The target is a protein from Chloroflexota annotated as vinculin, possibly just one domain of it. The site takes in a loop and the helix that follows, and the binder is a 94-residue minibinder.

Target sequence: MSRLIPAAERIVRARELIQKARDLPVPAGAGKYDLTYIAQVKDLLQQARDMVKFISYQPSASAEMKNEVKKIFAEADQANQEILH

Starting binder: MSIKELAKELKGKVNEEAGDLFVEIAELLPEYEKSLKQAIKYILMIHSNPNAYSKRLREAILDFLEYLEKKSSPKEAKKVRKLKKLVKKIFKQQ

Co-folded model of the target and the binder:
């Protein structure tokens, strides 16, 4: 992702990516065991993590921003568990 | 293509023991045959061009095998664990 996107916008986009993973339709046939579906869910959640992963290391990042990053990683892990398990 | 045909290709190109285990597991757990076939296809594709495929595809294959292990009887789970170990080894050697 471009470093031109503000950190606050990156947090919003990360949550949108997590929601997109939750909204991804479960395929017919193999259902949630469809390997393409599993890979797509994991890819969206990784994109969400990547959107925000460097915010916490920026000297200008507020404590609030750093806390939001921790929350997003937890939200991505929770989504992975709820969708795929 | 049948799982036996796919497994034969896997045995010849990648790993003989893994191919045998895929067939054995599909016979024991026929409801997962479609996903087991997908796994073989993706392993073969990754083997042919390892850099063309994301880490998420490899993770998906291993996650599916972990799921099978959890849903299997103890006897079946032993075979699935062995296959999971072999697949991890295959991915590391790329």
């Amino acid at each position: 992702m471009s470093r031109l996107i503000p950190a606050a916008e990156r947090i919003v986009r990360a949550r949108e990516l997590i929601q997109k993973a939750r909204d991804l339709p479960v395929p017919a046939g193999a259902g949630k065991y469809d390997l393409t579906y599993i890979a797509q869910v994991k890819d969206l959640l990784q994109q969400a993590r990547d959107m925000v992963k460097f915010i916490s290391y920026q000297p200008s990042a507020s404590a609030e921003m750093k806390n939001e990053v921790k929350k997003i990683f937890a939200e991505a892990d929770q989504a992975n568990q709820e969708i795929l398990h | 293509m049948s799982i036996k045909e796919l497994a034969k290709e896997l045995k010849g190109k990648v790993n003989e023991e893994a191919g045998d285990l895929f067939v054995e597991i599909a016979e024991l757990l026929p409801e997962y045959e479609k996903s087991l076939k997908q796994a073989i296809k993706y392993i073969l594709m990754i083997h042919s061009n390892p850099n063309a495929y994301s880490k998420r595809l490899r993770e998906a294959i291993l996650d599916f095998l972990e799921y099978l292990e959890k849903k299997s009887s103890p006897k079946e789970a032993k075979k699935v664990r062995k296959l999971k170990k072999l697949v991890k080894k295959i991915f590391k050697q790329q």

Initially, binder Tyr32, Ser35, Gln38, Tyr42, Phe64 and Tyr67 gather around target Tyr33 and Leu35, while binder Arg56, Glu59, Ala60 and Asp63 lie along the target helix near Lys42. All structures and binding outcomes here are computed predictions, not measurements. Each mutant is built on the parent sequence, meaning the best design so far, and every replacement is in the binder.

## Mutant 1

Per the model, binding after Arg56Gln + Leu57Glu moves sharply downward. In the parent's helix 4, Arg56 rests against target Lys42, Asp43 and Gln46, while Leu57 only grazes target Ala39. The mutant has no reliable pose; one possibility is that a charge at 57 disturbs the binder's own packing.

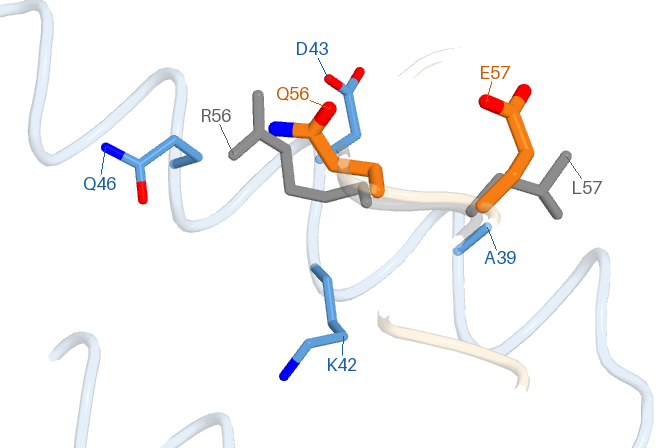
Arg56Gln + Leu57Glu near target Ala39, Lys42, Asp43 and Gln46, with old side chains gray, new ones orange and target residues blue. These views use one predicted model apiece and draw its polar contacts as dashes; the description keeps to bonds found in a majority of the models.

## Mutant 2

Asp63Ser + Tyr67Leu helps predicted binding. In helix 4, Ser63 gives up a salt bridge to target Lys42, and Leu67 keeps the packing against target Tyr33 without tyrosine's hydrogen bond. Binder Ile61 now reaches target Leu35, so better nonpolar fit may outweigh the lost polar contacts. This becomes the parent sequence.

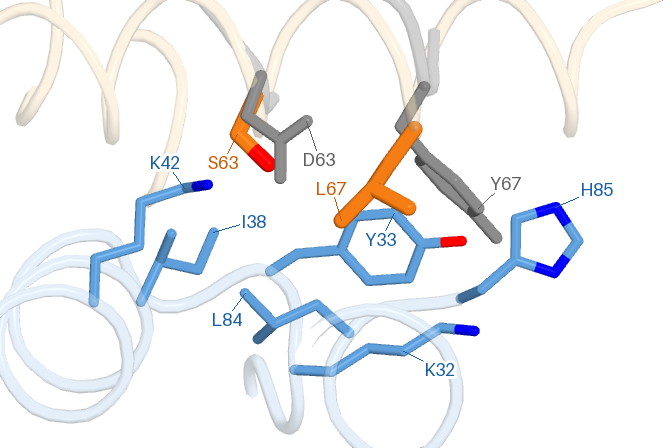
Asp63Ser + Tyr67Leu with target Tyr33, Ile38, Lys42, Leu84 and His85.

## Mutant 3

If Ala39Met + Ser63Phe + Phe64Tyr is applied, binding is expected to fall steeply. Binder Ala39 and Ser63 only brush the target in the parent, while Phe64 sits against target Tyr33 and Leu35. All three grow, so crowding could be why the model cannot place this mutant confidently.

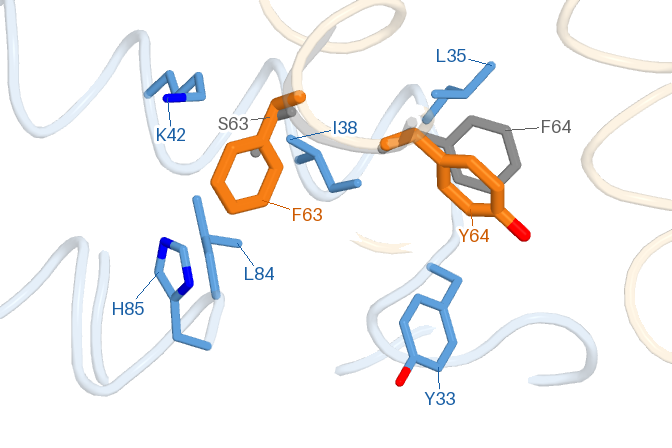
Ser63Phe + Phe64Tyr with target Tyr33, Leu35, Ile38 and Lys42.

## Mutant 4

The Ser35Asn + Lys55Thr + Arg56Glu variant is predicted to bind far more weakly than the parent sequence. Ser35, in helix 3, normally hydrogen-bonds to the backbone of target Tyr33. Binder Lys55 has no steady partner, and Arg56 lies along the target helix. Without a dependable pose, the loss cannot be pinned on one replacement.

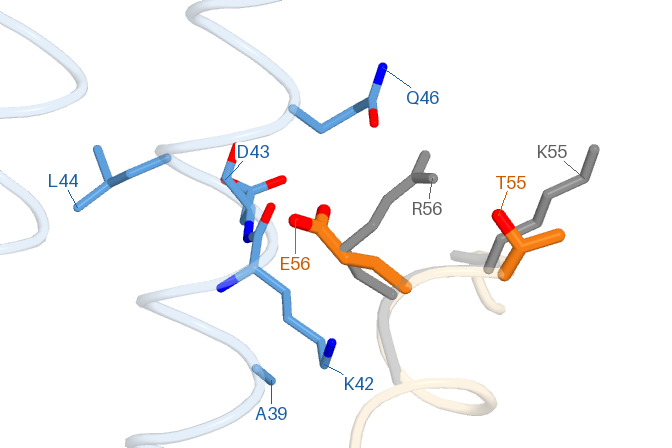
Lys55Thr + Arg56Glu laid onto the parent's pose, near target Lys42, Asp43 and Gln46.

## Mutant 5

From what the model says, Ala39Trp + Ala60Trp likely diminishes binding greatly. The parent's Ala39 skims target Leu35, and its Ala60 fits against target Ile38 and Ala39. No convincing complex emerges, plausibly because two indole rings cannot fit where two methyl groups sit.

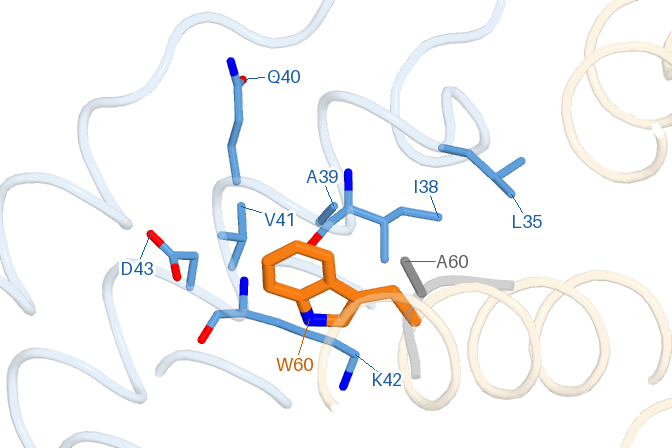
Ala60Trp laid onto the parent's pose, near target Leu35, Ile38, Ala39 and Lys42.

## Mutant 6

The predicted effect of Tyr42Arg + Leu67Arg is a large reduction in binding. Binder Tyr42 normally covers target Leu35 and hydrogen-bonds to target Thr36, while Leu67 leans on target Tyr33. The new pose is uncertain, but two positive charges seem a poor match for these largely nonpolar partners.

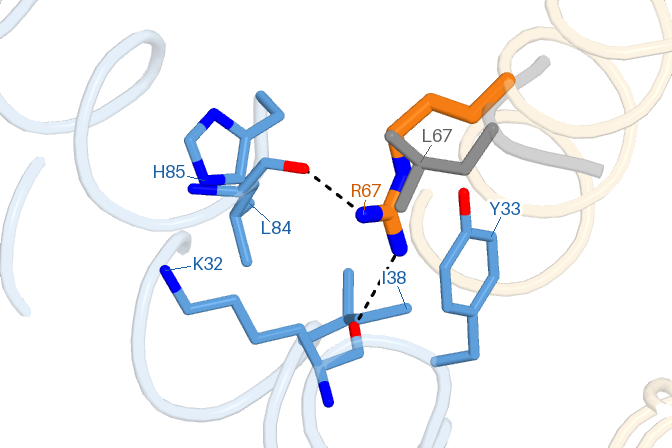
Leu67Arg with target Lys32, Tyr33, Ile38, Leu84 and His85.

## Mutant 7

Modelled binding after Ser35Lys + Gln38Tyr drops far below the parent's. The original helix 3 residues hydrogen-bond to the target backbone at Tyr33 and Leu35, respectively. Such bonds demand close spacing, which bulkier side chains may prevent, though there is no trustworthy pose to check.

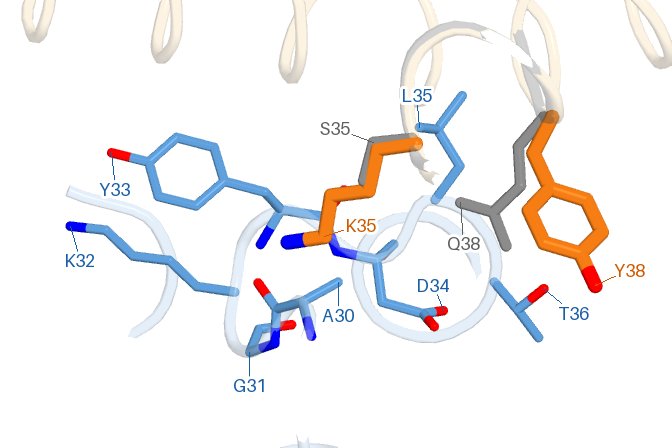
Ser35Lys + Gln38Tyr laid onto the parent's pose, near target Tyr33, Asp34, Leu35 and Thr36.

## Mutant 8

Ser35Val + Arg56Gln + Lys71Phe hurts computed binding. Val35 trades the backbone hydrogen bond for packing against target Tyr33 and Leu35, Gln56 loses touch with target Gln46, and Phe71 hardly reaches target Tyr33, just like the lysine. Binder Ile61 also leaves target Leu35. The new packing apparently fails to repay these losses.

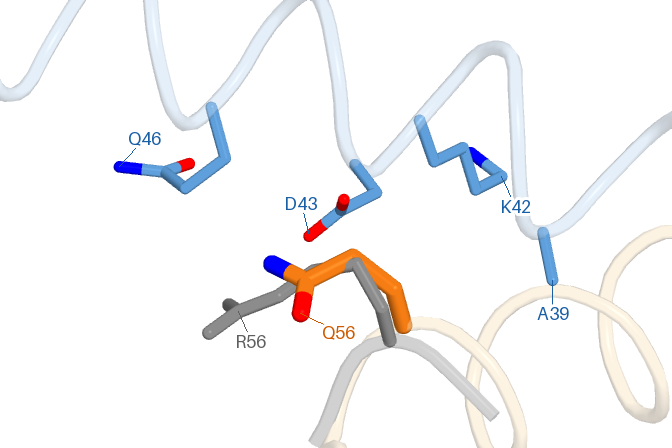
Arg56Gln with target Ala39, Lys42, Asp43 and Gln46.

## Mutant 9

With Tyr42Glu + Leu68Val, binding is expected to go down. Glu42 loses the hydrogen bond to target Thr36 and most of the contact with target Leu35, while position 68 remains marginal. Target Leu35 also loses its backbone bond to binder Gln38 and its packing with Ile61, and binder Lys71 ends up near the like-charged target Lys32. Uncovering the leucine is a likely cost.

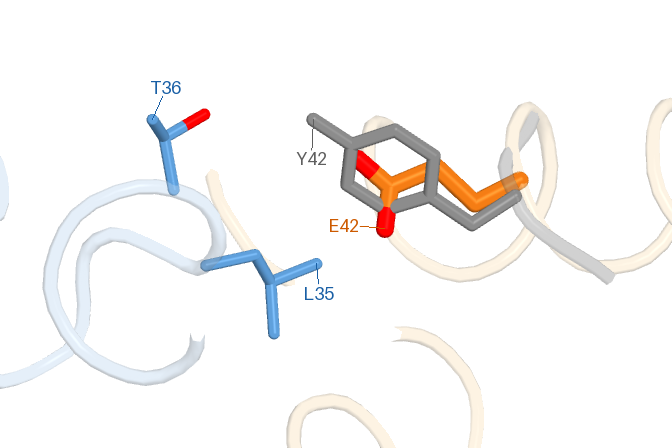
Tyr42Glu with target Leu35 and Thr36.

## Mutant 10

The Tyr32Phe + Tyr42Phe + Arg56Glu variant is a stronger predicted binder than the parent sequence. Phe32, in a loop, still meets target Tyr33, and Phe42 still covers target Leu35 without the bond to target Thr36, suggesting that the ring matters more than the hydroxyl. Glu56 packs only against target Gln46, though removing a positive charge near target Lys42 may help. Its presence here shows that Glu56, also in mutant 4, can be tolerated. All three replacements carry forward.

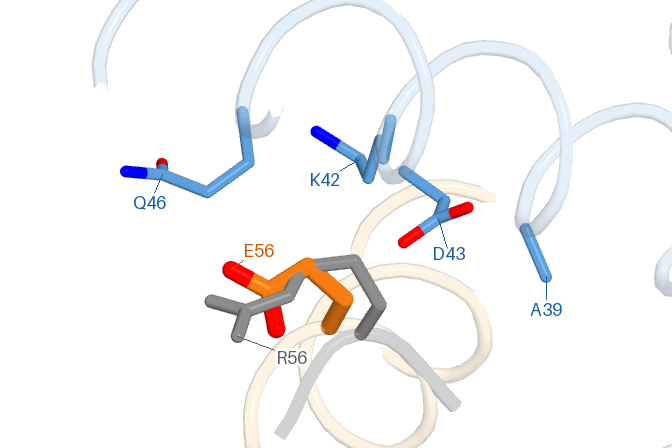
Arg56Glu with target Ala39, Lys42, Asp43 and Gln46.

## Mutant 11

According to the model, Phe32Tyr + Leu67Phe likely weakens binding severely. Both parent residues touch target Tyr33, and Leu67 by now also reaches target Leu84 and His85. Enlarging both might crowd the target tyrosine, but the mutant has no settled pose to explain the result.

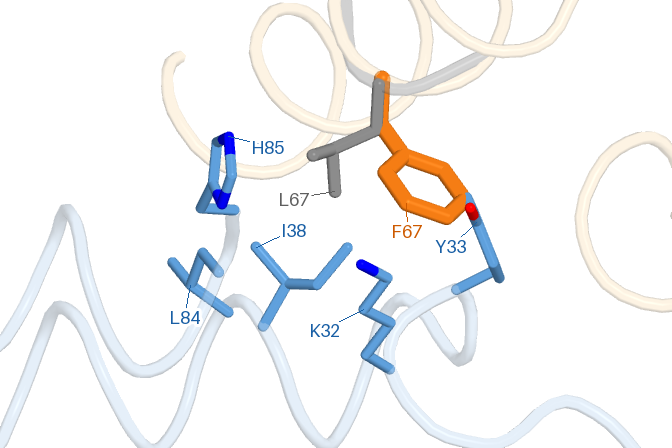
Leu67Phe laid onto the parent's pose, near target Tyr33, Ile38, Leu84 and His85.

## Mutant 12

The computed effect of Ala60Lys + Leu67Phe on binding is an improvement, and the pose shifts. Where Ala60 meets target Ile38 and Ala39, Lys60 lies against target Ile38 and Leu84 and hydrogen-bonds to the latter's backbone, a good use of a long nonpolar stem with an amine tip. Phe67 leaves target Leu84 and His85 and sits on target Ala30 and Tyr33.

Binder Phe32 moves from target Tyr33 to Ala30, Ser35 switches its hydrogen bonding to target Asp34 and the Leu35 backbone, and binder Gln38 loses its backbone bond. Since mutant 11 also carries Phe67, that ring's value seems to depend on its neighbours. This is the new parent sequence.

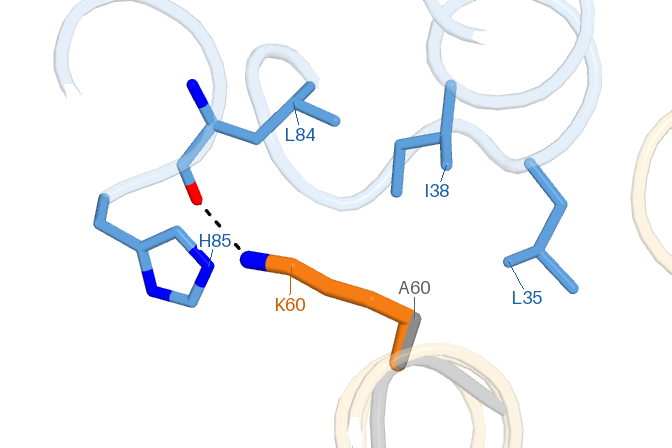
Ala60Lys with target Leu35, Ile38, Leu84 and His85, the old binder laid onto the new pose.

## Mutant 13

Per the model, binding after Glu9Tyr + Phe64Leu moves steeply downward. Position 9, in helix 1, has no lasting target contact either way. Leu64 keeps target Leu35 and adds Tyr33, and binder Phe32 gains target Gly29, but Ser35 loses its bond to target Asp34. The ring at 64 may support the pose, although these contacts hardly explain so large a drop.

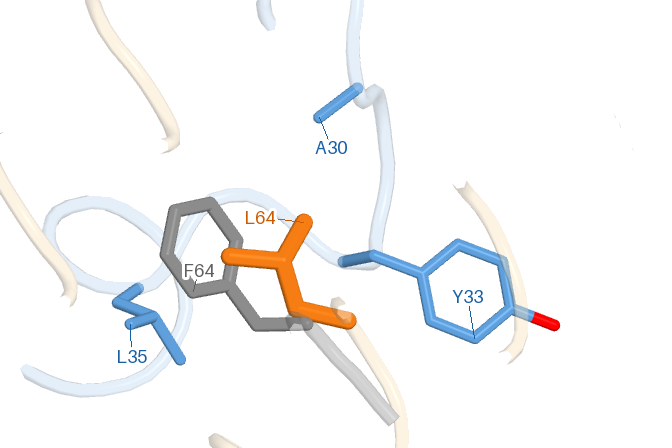
Phe64Leu with target Ala30, Tyr33 and Leu35.

## Mutant 14

Ser35Asp + Phe42Asn badly hurts predicted binding, leaving no credible pose. Aspartate would put a negative charge where serine bonds to target Asp34, and asparagine removes the ring lying over target Leu35 and Ala39. Either repulsion or lost nonpolar cover could be responsible.

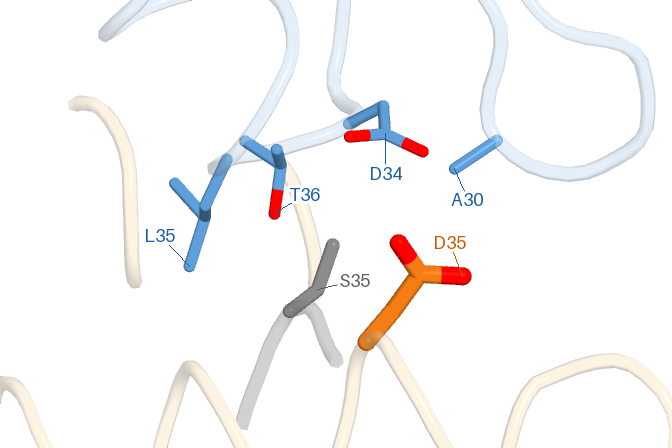
Ser35Asp with target Ala30, Asp34, Leu35 and Thr36.

## Mutant 15

If Glu56Gln + Phe67Ile is applied, binding is predicted to fall a long way. In the shifted parent, Glu56 forms a salt bridge with target Lys42 and hydrogen-bonds to target Asn80 and His85; neutral Gln56 holds none of these. Binder Lys60 also loses its packing on target Leu84. Ile67 retains target Ala30 and Tyr33, and new contacts form at target Gly29 and Ala30, so the missing charge is the likelier cause, though it is not isolated.

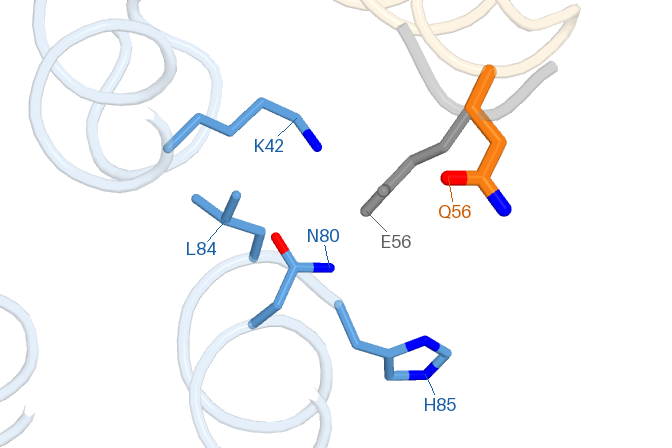
Glu56Gln with target Lys42, Asn80, Leu84 and His85.

## Mutant 16

The Ala39Leu + Phe42Val variant is modelled as a much weaker binder than the parent sequence, with no dependable placement. Valine probably cannot span target Leu35 and Ala39 as Phe42 does, and enlarging binder Ala39, at the edge of that same leucine, may add crowding.

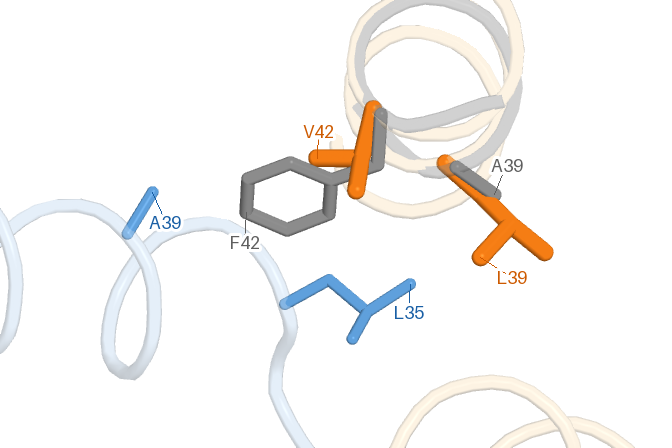
Ala39Leu + Phe42Val laid onto the parent's pose, near target Leu35 and Ala39.

## Mutant 17

From what the model says, Phe64Trp + Phe67Gly likely diminishes binding drastically. The pose is unresolved, but tryptophan may be too large for Phe64's place against target Leu35. Glycine removes the side chain covering target Ala30 and Tyr33 and could also destabilize helix 4.

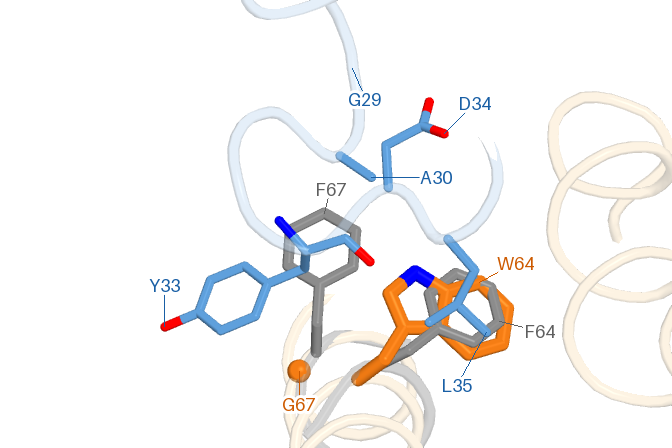
Phe64Trp + Phe67Gly laid onto the parent's pose, near target Ala30, Tyr33 and Leu35.

## Mutant 18

The expected effect of Phe32Asp + Phe42Asp + Lys60Thr is a large reduction in binding. Carboxylates replace rings that face target Ala30, Leu35 and Ala39, and threonine is probably too short to reach the backbone of target Leu84. With no reliable structure, any of these could contribute.

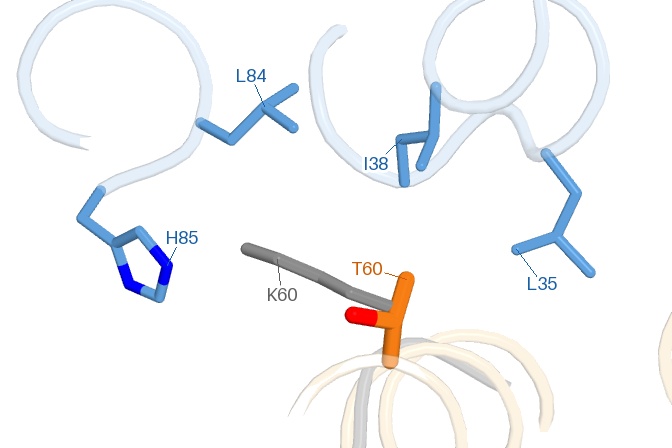
Lys60Thr laid onto the parent's pose, near target Leu35, Ile38, Leu84 and His85.

## Mutant 19

Computed binding after Phe64Met + Phe67Glu falls far below the parent's. Helix 4 loses the rings that meet target Leu35, Ala30 and Tyr33, and the model finds no firm pose. Flexible methionine and charged glutamate presumably cover this surface poorly.

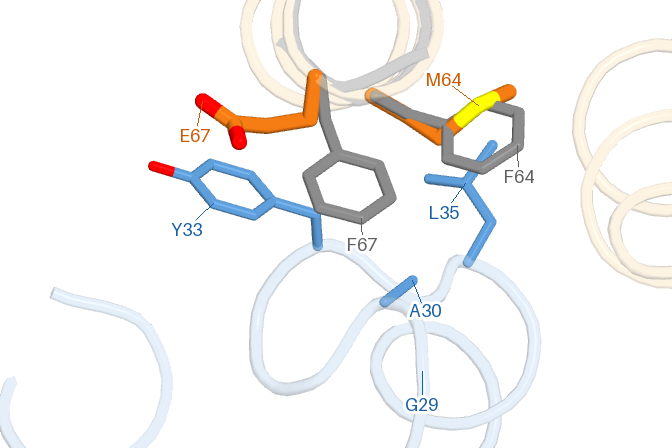
Phe64Met + Phe67Glu laid onto the parent's pose, near target Gly29, Ala30, Tyr33 and Leu35.

## What the predictions favor

The best design is mutant 12, predicted to bind far better than the start and with a confidently modelled interface. Relative to the start, it carries Tyr32Phe + Tyr42Phe + Arg56Glu + Ala60Lys + Asp63Ser + Tyr67Phe.

Final binder: MSIKELAKELKGKVNEEAGDLFVEIAELLPEFEKSLKQAIKFILMIHSNPNAYSKELREKILSFLEFLEKKSSPKEAKKVRKLKKLVKKIFKQQ

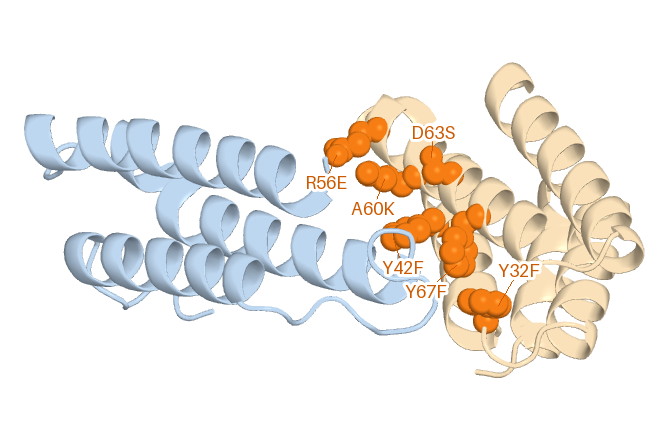
The whole final complex, with the target pale blue, the binder pale orange and side chains that differ from the start as orange spheres.

The predictions favor nonpolar, aromatic cover for target Ala30, Tyr33 and Leu35. Binder Phe42 and Phe64 meet the leucine, helped by Gln38, while Phe32 and Phe67 lie on the target loop. Small residues appear to suit the positions between them: Ser35 hydrogen-bonds to target Asp34 and the Leu35 backbone, Ser63 fits against target Tyr33, and binder position 39 stays alanine.

At the other end of the interface, the model favors an acid at binder position 56 for target Lys42, Asn80 and His85, and a long hydrogen-bond donor such as lysine at 60 for target Ile38 and Leu84.

The predictions argue against charges at binder positions 32, 42 and 67, bulk at 35 and 39, shrinking Phe42, replacing Phe64 and neutralizing Glu56. Every mutant combines replacements, so these preferences are inferences, and they are best judged together with the neighbouring residues and the pose.